Scientist: The target is a DUF2963 domain-containing protein from Phytoplasma: MKTIIKEFIDDYGIKVVQEFDKITGHIIKATYYKDDEKIIYYRSDKTIDCIIESVKNTSFTFQEVFYQADGKTIDYIESYERDIDKLIKETYYKSDGKTIDYIKEYDGEDSARILLKKTYYYDDGTIKKIINFWNQ

The starting binder is a nanobody, numbered sequentially along its chain: QVQLQESGGGLVQAGGSLRLSCAASGSIISKYPVTWYRQAPGKQREWVATMRRSGRLLYASSVEGRFTLSRDNAKNTVYLQMNSLKPEDTAVYYCNLDGRDVDYWGQGTQVTVSS

Structure prediction before any mutation:
């Protein structure tokens, strides 16, 4: 893969590293070196695919936000423990990207991702249905 | 009413291959994430692989490089190609299709890997 790297300090004093496809010139990735690191991945049409937040000076992601095709509306969020590679839950949103549709909760060692339960919500945020996989 | 049917399980020796199918009634397989889970005797149901609505493929670390997801939209079916099978892959495999008010599971297909 052939890429071009640009590095600079932004107006807020944050180190930014940008990666571009050498052939198309399109942005692929942007990393912001803050207290927690923020990484933006882009699709080939330059819309945002996902935004990753990682614990500073580690490779441990604690949050990843995925966007719908418009690159602006949230599709779902993966939430991890801060200090280990352990998925805690996935939060899925309705098409508006604001109203929670359902949440899947996980446990597991060594990234095994054991499905514990799924919770569905009404549009007003009250619980509609819970499906437990614990003790099954 | 959507129905899911897993198929393609069976008995195979270690190092062998199987292809599982998850067929949906109706043309909805591409509208929702399709996830494979597995459950071995005495264990809880474990995530194996997901095909996201975008077509992005995700795999558990225990199967990455050996299992491959694919989709046939004309047949409304998602496939799980399982290569280099190990005894620890022995489980009932379930496909799941979920979204708003959608939580469909098949009845599962047994995969048994002998040494």
């Amino acid at each position: 893969m052939k890429t071009i790297i640009k590095e600079f300090i932004d107006d807020y004093g944050i180190k930014v590293v940008q990666e571009f496809d050498k052939i198309t010139g399109h942005i692929i990735k942007a990393t912001y070196y803050k207290d927690d690191e923020k990484i933006i991945y882009y699709r080939s049409d330059k819309t945002i695919d996902c935004i990753i937040e990682s614990v500073k000076n580690t490779s441990f992601t604690f949050q990843e936000v995925f966007y719908q095709a418009d690159g602006k509306t949230i599709d779902y969020i993966e939430s991890y423990e801060r200090d280990i590679d352990k998925l805690i839950k996935e939060t899925y949103y309705k098409s508006d990207g604001k109203t929670i549709d359902y949440i899947k909760e996980y446990d597991g060692e060594d990234s095994a991702r054991i499905l514990l339960k799924k919770t569905y919500y009404y549009d007003d945020g009250t619980i509609k249905k819970i499906i437990n996989f614990w003790n099954q | 009413q959507v129905q899911l049917q897993e198929s393609g399980g069976g008995l195979v020796q270690a190092g062998g291959s199987l292809r599982l199918s998850c067929a949906a009634s109706g043309s909805i397989i591409s509208k929702y994430p399709v996830t494979w889970y597995r459950q071995a005797p005495g264990k809880q149901r474990e995530w194996v692989a997901t095909m996201r609505r975008s077509g992005r493929l995700l795999y558990a670390s225990s199967v990455e490089g050996r299992f491959t997801l694919s989709r046939d939209n004309a047949k409304n079916t998602v496939y799980l190609q399982m290569n280099s099978l190990k005894p620890e892959d022995t489980a009932v495999y379930y496909c799941n299709l979920d979204g708003r008010d959608v939580d469909y599971w098949g009845q599962g297909t047994q995969v048994t890997v002998s040494s």

What is the site like?

Colleague: It is mostly strands, mixing acidic residues, aromatic rings and lysines, plus a loop at target residues Ser111 to Arg113. The starting nanobody has no reliable placement. All structures and outcomes here are predictions, and real binding may differ.

Scientist: Is D98L+G99I+R100L favourable or unfavourable for binding?

Colleague: Unfavourable, as predicted. Neither the start nor this more hydrophobic CDR3 mutant docks convincingly, so contacts cannot say why.

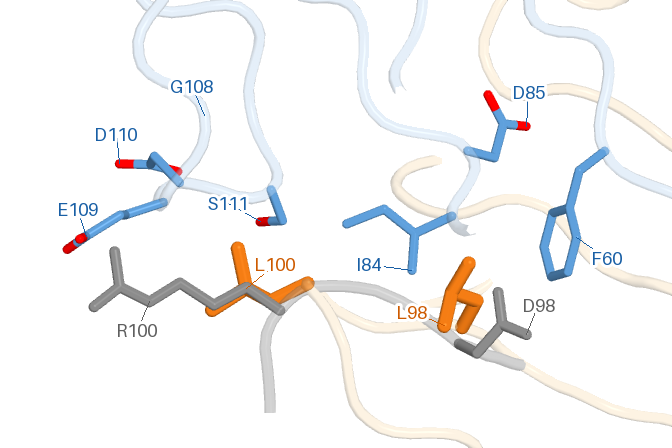
R100L and D98L near target Phe60, Ile84 and Glu109, with the old binder laid onto the new pose, old side chains gray, new ones orange and target residues blue. These views use one predicted model apiece and draw its polar contacts as dashes; the description keeps to bonds found in a majority of the models.

Scientist: Is S54N deleterious to binding?

Colleague: No, it is predicted to be advantageous. The nanobody now docks confidently, though Asn54 in CDR2 makes no steady contact that explains it. This mutant becomes the template, the best design so far, on which we build.

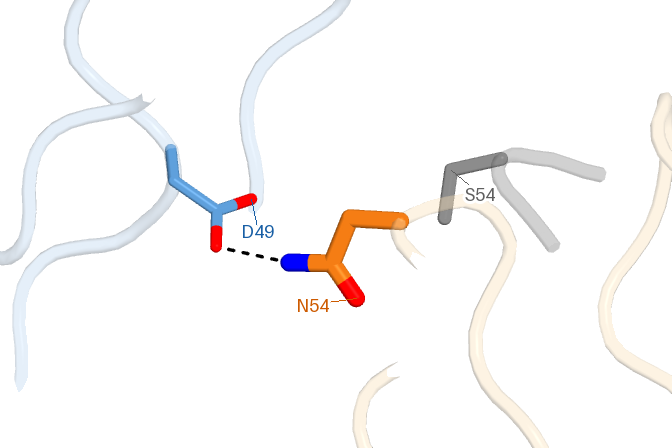
S54N near target Asp49.

Scientist: Which binds more strongly, D103E or the template?

Colleague: The template, by prediction. Its CDR3 Asp103 forms a salt bridge with target Lys118. Glutamate keeps the charge, yet the placement becomes uncertain, so its extra length may fit poorly in this setting.

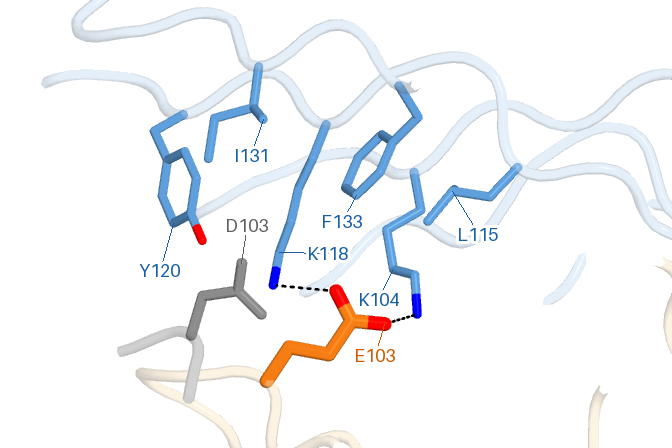
D103E near target Lys104, Leu115 and Lys118.

Scientist: Is R53K+R56Q favourable or unfavourable?

Colleague: Neither; it looks neutral in the model, and the template stays. CDR2 Arg53 and Arg56 pair with target Asp75 and Asp49, respectively, while their replacements hold no steady contact. Those bridges seem dispensable in this pose.

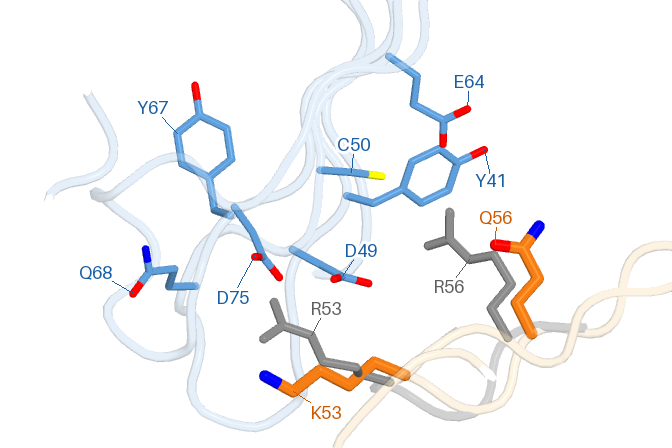
R53K and R56Q near target Asp49 and Asp75.

Scientist: Is R52Y+D101E+D103E deleterious?

Colleague: Yes, it is expected to be. Tyrosine removes the charge that pairs CDR2 Arg52 with target Glu78. In CDR3, binder Asp101 lies near the target's own Asp101, and glutamate keeps that like charge, while binder Asp103 is the partner of target Lys118. The mutant has no dependable pose, and the blame cannot be apportioned.

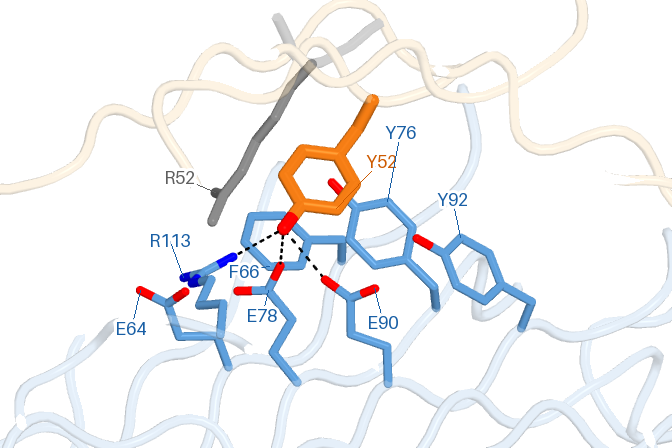
R52Y near target Glu64, Phe66 and Glu78.

Scientist: How does R52K rank against the template?

Colleague: The template is predicted to bind more strongly. Lysine stays positive, but the docking turns unreliable. The bridge to target Glu78 may need arginine's reach and its broad, hydrogen-bonding guanidinium group.

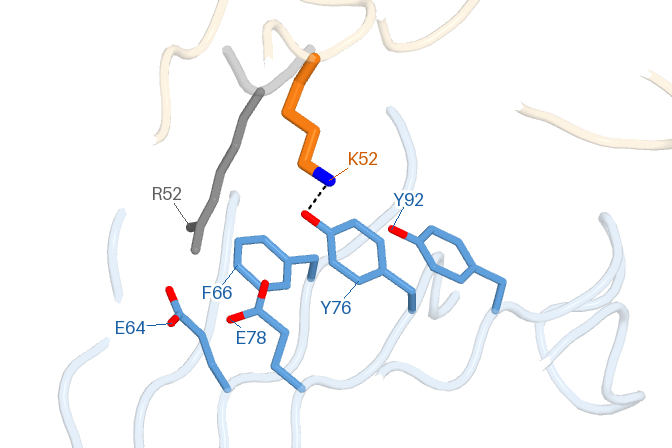
R52K near target Glu64 and Glu78.

Scientist: Is G99K favourable or unfavourable?

Colleague: Strongly unfavourable in the prediction. CDR3 Gly99 only grazes target Asp101 and Tyr102, and with lysine no clear pose emerges. The loop may need glycine's small size or backbone freedom.

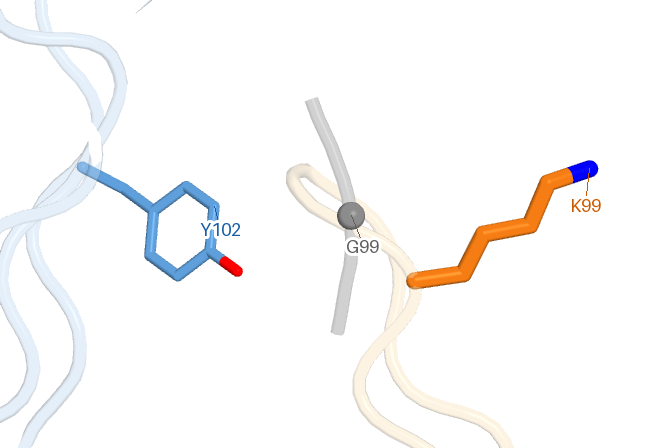
G99K near target Tyr102.

Scientist: Does N54R harm binding?

Colleague: Yes, it is modelled as deleterious. Binder Asn54 has no steady contact to lose, yet arginine leaves the placement in doubt. The contacts offer no explanation.

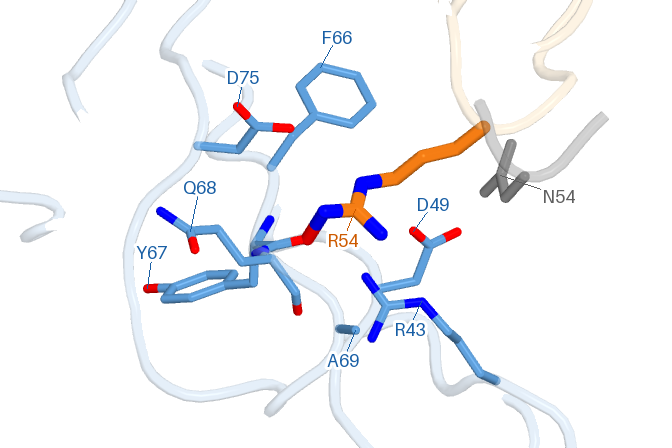
N54R near target Arg43, Asp49 and Phe66.

Scientist: Which is stronger, R100S or the template?

Colleague: Neither; their predicted binding is about equal, so the template stays. CDR3 Arg100 rests against target Lys94 and Asp101. Serine instead hydrogen-bonds to that aspartate, including through the backbone, and binder Asn96 gains a hydrogen bond to target Lys118. The trade appears even.

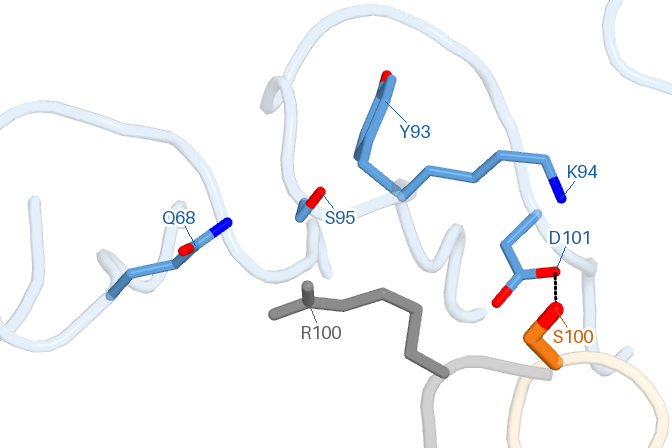
R100S near target Lys94 and Asp101.

Scientist: Is R56K+N96A favourable or unfavourable?

Colleague: Unfavourable, the model suggests. In the template, Arg56 pairs with target Asp49, and CDR3 Asn96 brushes target Lys104. The mutant cannot be placed reliably, and either substitution could be responsible.

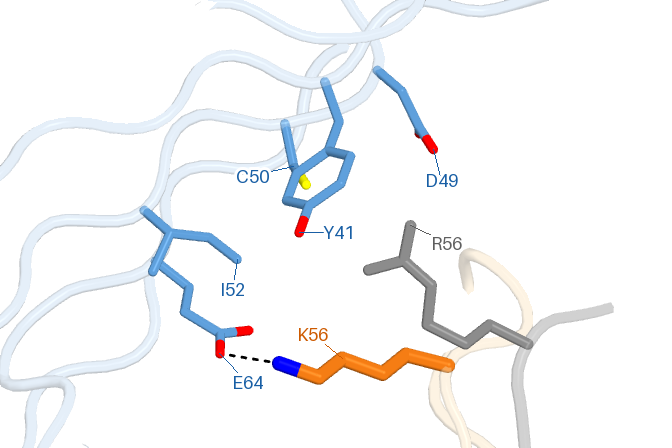
R56K near target Tyr41, Asp49 and Cys50.

Scientist: Is R100W deleterious?

Colleague: Yes, severely so by prediction. Arginine's packing against target Lys94 and Asp101 gives way to an uncertain pose. Since serine is tolerated, the likelier problem is a bulky ring in polar surroundings rather than the lost charge.

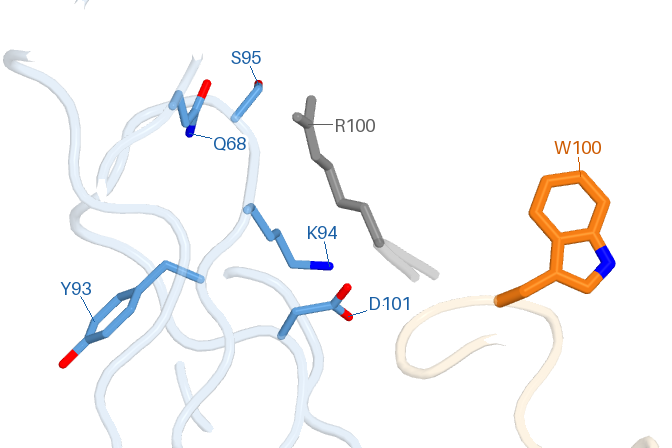
R100W near target Lys94 and Asp101, with the mutant laid onto the earlier pose.

Scientist: How does R100G+D103R rank against the template?

Colleague: The template is expected to bind far more strongly. Glycine removes the side chain lying against target Lys94 and Asp101, while Arg103 puts a positive charge where an acid pairs with target Lys118. No trustworthy pose remains. Repulsion is plausible, but neither substitution is isolated.

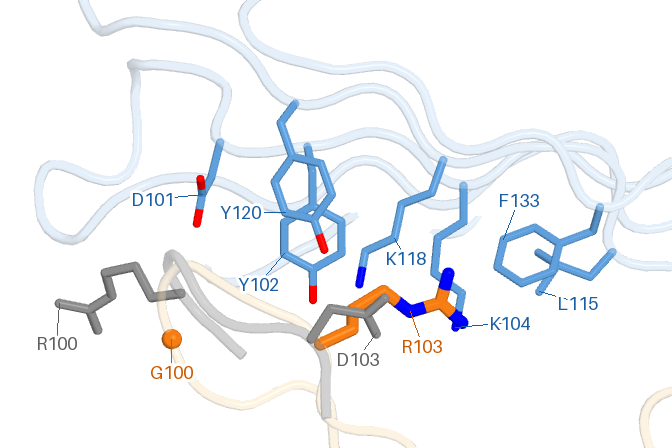
R100G and D103R near target Asp101, Lys104 and Lys118, with the mutant laid onto the earlier pose.

Scientist: Is L58S+D103E favourable or unfavourable?

Colleague: Strongly favourable in the prediction, and it becomes the template. The pose shifts. Where aspartate bridges only target Lys118, Glu103 bridges both Lys104 and Lys118 and lies against Leu115 and Phe133. In CDR2, Leu58 has no steady contact, and Ser58 just brushes target Arg113.

Binder Trp47 gains a backbone-to-backbone hydrogen bond with target Ala112, and binder Arg53 and Arg56 settle against target Tyr92 and Cys50. Meanwhile, binder Tyr37 loses target Lys104 and Leu115, and binder Gln44 loses target Trp134. Since D103E alone is unfavourable, Ser58 may permit a pose that suits the longer acid. Whether L58S would help alone is unknown.

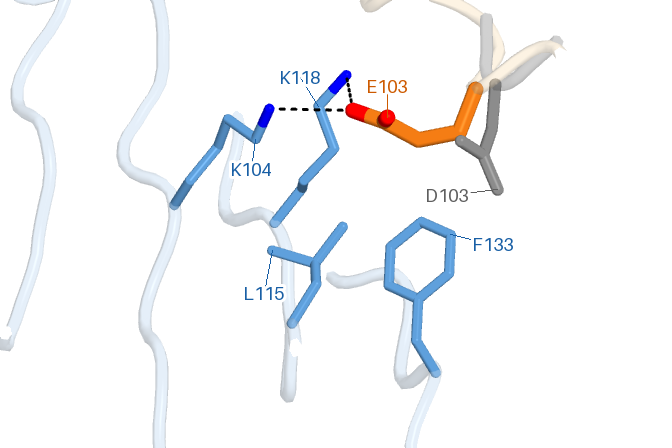
D103E near target Lys104, Leu115, Lys118 and Phe133, with the old binder laid onto the new pose.

Scientist: Is R56K deleterious on this template?

Colleague: Yes, the predicted loss is large. Arg56 bridges target Asp49 and lies against Cys50 and Phe66, whereas lysine keeps only Phe66. Binder Arg100 also loses its backbone hydrogen bond to target Lys118 and nears the like-charged Lys94, and binder Glu103 leaves target Leu115. Given the earlier tolerance of glutamine, the preference for arginine may depend on the pose.

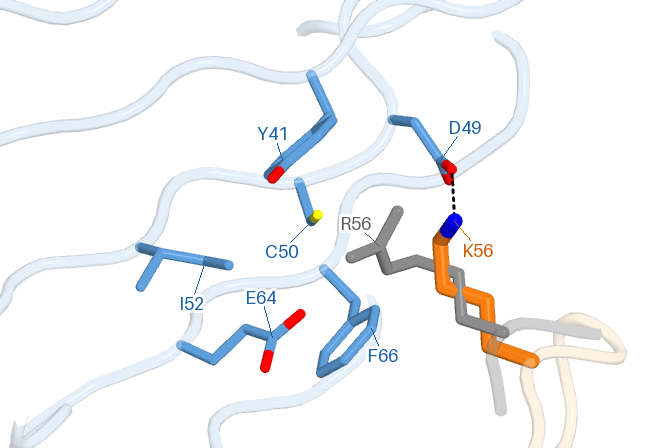
R56K near target Asp49, Cys50 and Phe66.

Scientist: Which binds more strongly, R53H+D98S or the template?

Colleague: Neither; they look equivalent in the model, so the template stays. His53 turns the salt bridge with target Asp75 into a hydrogen bond and leans on target Tyr76 instead of Tyr92. In CDR3, Ser98 gives up aspartate's contacts with target Tyr102 and bridges to Lys104 and Lys118 for a hydrogen bond to Lys104.

Binder Arg52 loses target Tyr76, and binder Asn54 loses target Asp49. However, binder Gly99 takes over Arg100's backbone hydrogen bond to target Lys118, while that arginine engages target Asp101 and Tyr102, which may compensate.

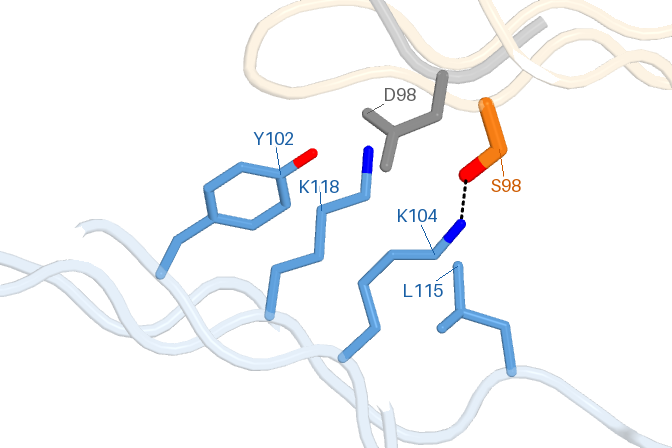
D98S near target Tyr102, Lys104 and Lys118.

Scientist: Is I29P+L57A+V102L favourable or unfavourable?

Colleague: Favourable, as computed, and all three are kept. Positions 29 in CDR1 and 57 in CDR2 make no steady contact before or after. CDR3 Leu102 grazes target Lys118 and Tyr120, where valine has no steady contact. Binder Arg53 takes over target Tyr76 from Arg52, and binder Arg56 trades target Phe66 for Tyr41. The benefit may come through loop shape, but no single substitution can be credited.

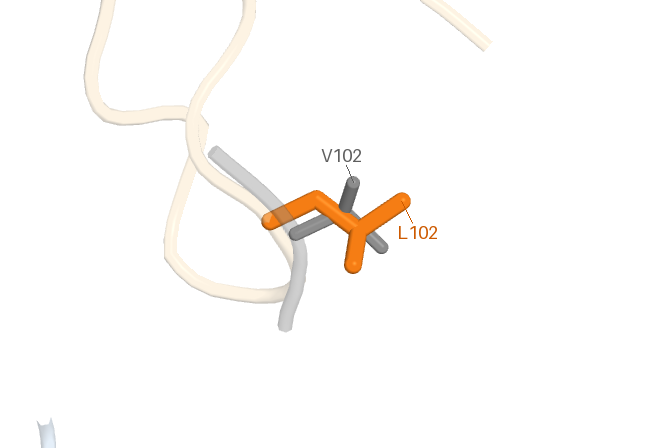
V102L, with no target residue close enough to be drawn.

Scientist: Which design is best overall?

Colleague: The one carrying I29P+S54N+L57A+L58S+V102L+D103E, which has a confident interface and far better predicted binding than the start: QVQLQESGGGLVQAGGSLRLSCAASGSIPSKYPVTWYRQAPGKQREWVATMRRNGRASYASSVEGRFTLSRDNAKNTVYLQMNSLKPEDTAVYYCNLDGRDLEYWGQGTQVTVSS

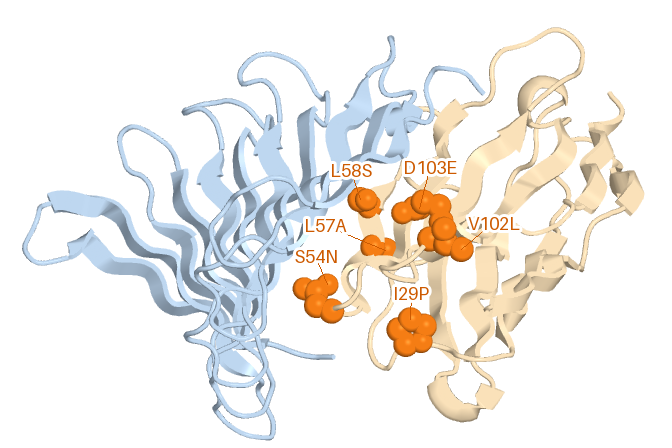
The final complex, with the target pale blue, the binder pale orange and side chains that differ from the start as orange spheres.

Scientist: What does this target want from a binder?

Colleague: The predictions favour arginines in CDR2 facing the target's acids and rings. Arg52 bridges target Glu64 and Glu78, Arg53 bridges target Asp75, and Arg56 rests on target Tyr41 and Cys50. Position 53 seems the most forgiving of these. Beside it, a neutral Asn54 hydrogen-bonds to target Asp49.

In CDR3, they favour acids facing target Lys104 and Lys118: Glu103, accompanied by Ser58 in CDR2, and the more replaceable Asp98. Binder Arg100 bridges target Asp101 and, along with binder Asp101, makes backbone hydrogen bonds to target Tyr120. Framework Tyr37, Gln44 and Trp47 hold the target from Ala112 to Ile114.

They disfavour lysine at binder positions 52, 56 and 99, arginine at 54, tryptophan at 100, a hydrophobic run from 98 to 100, and probably a positive charge at 103. Matching charge is not enough in these models: side-chain length and shape must also suit the pose.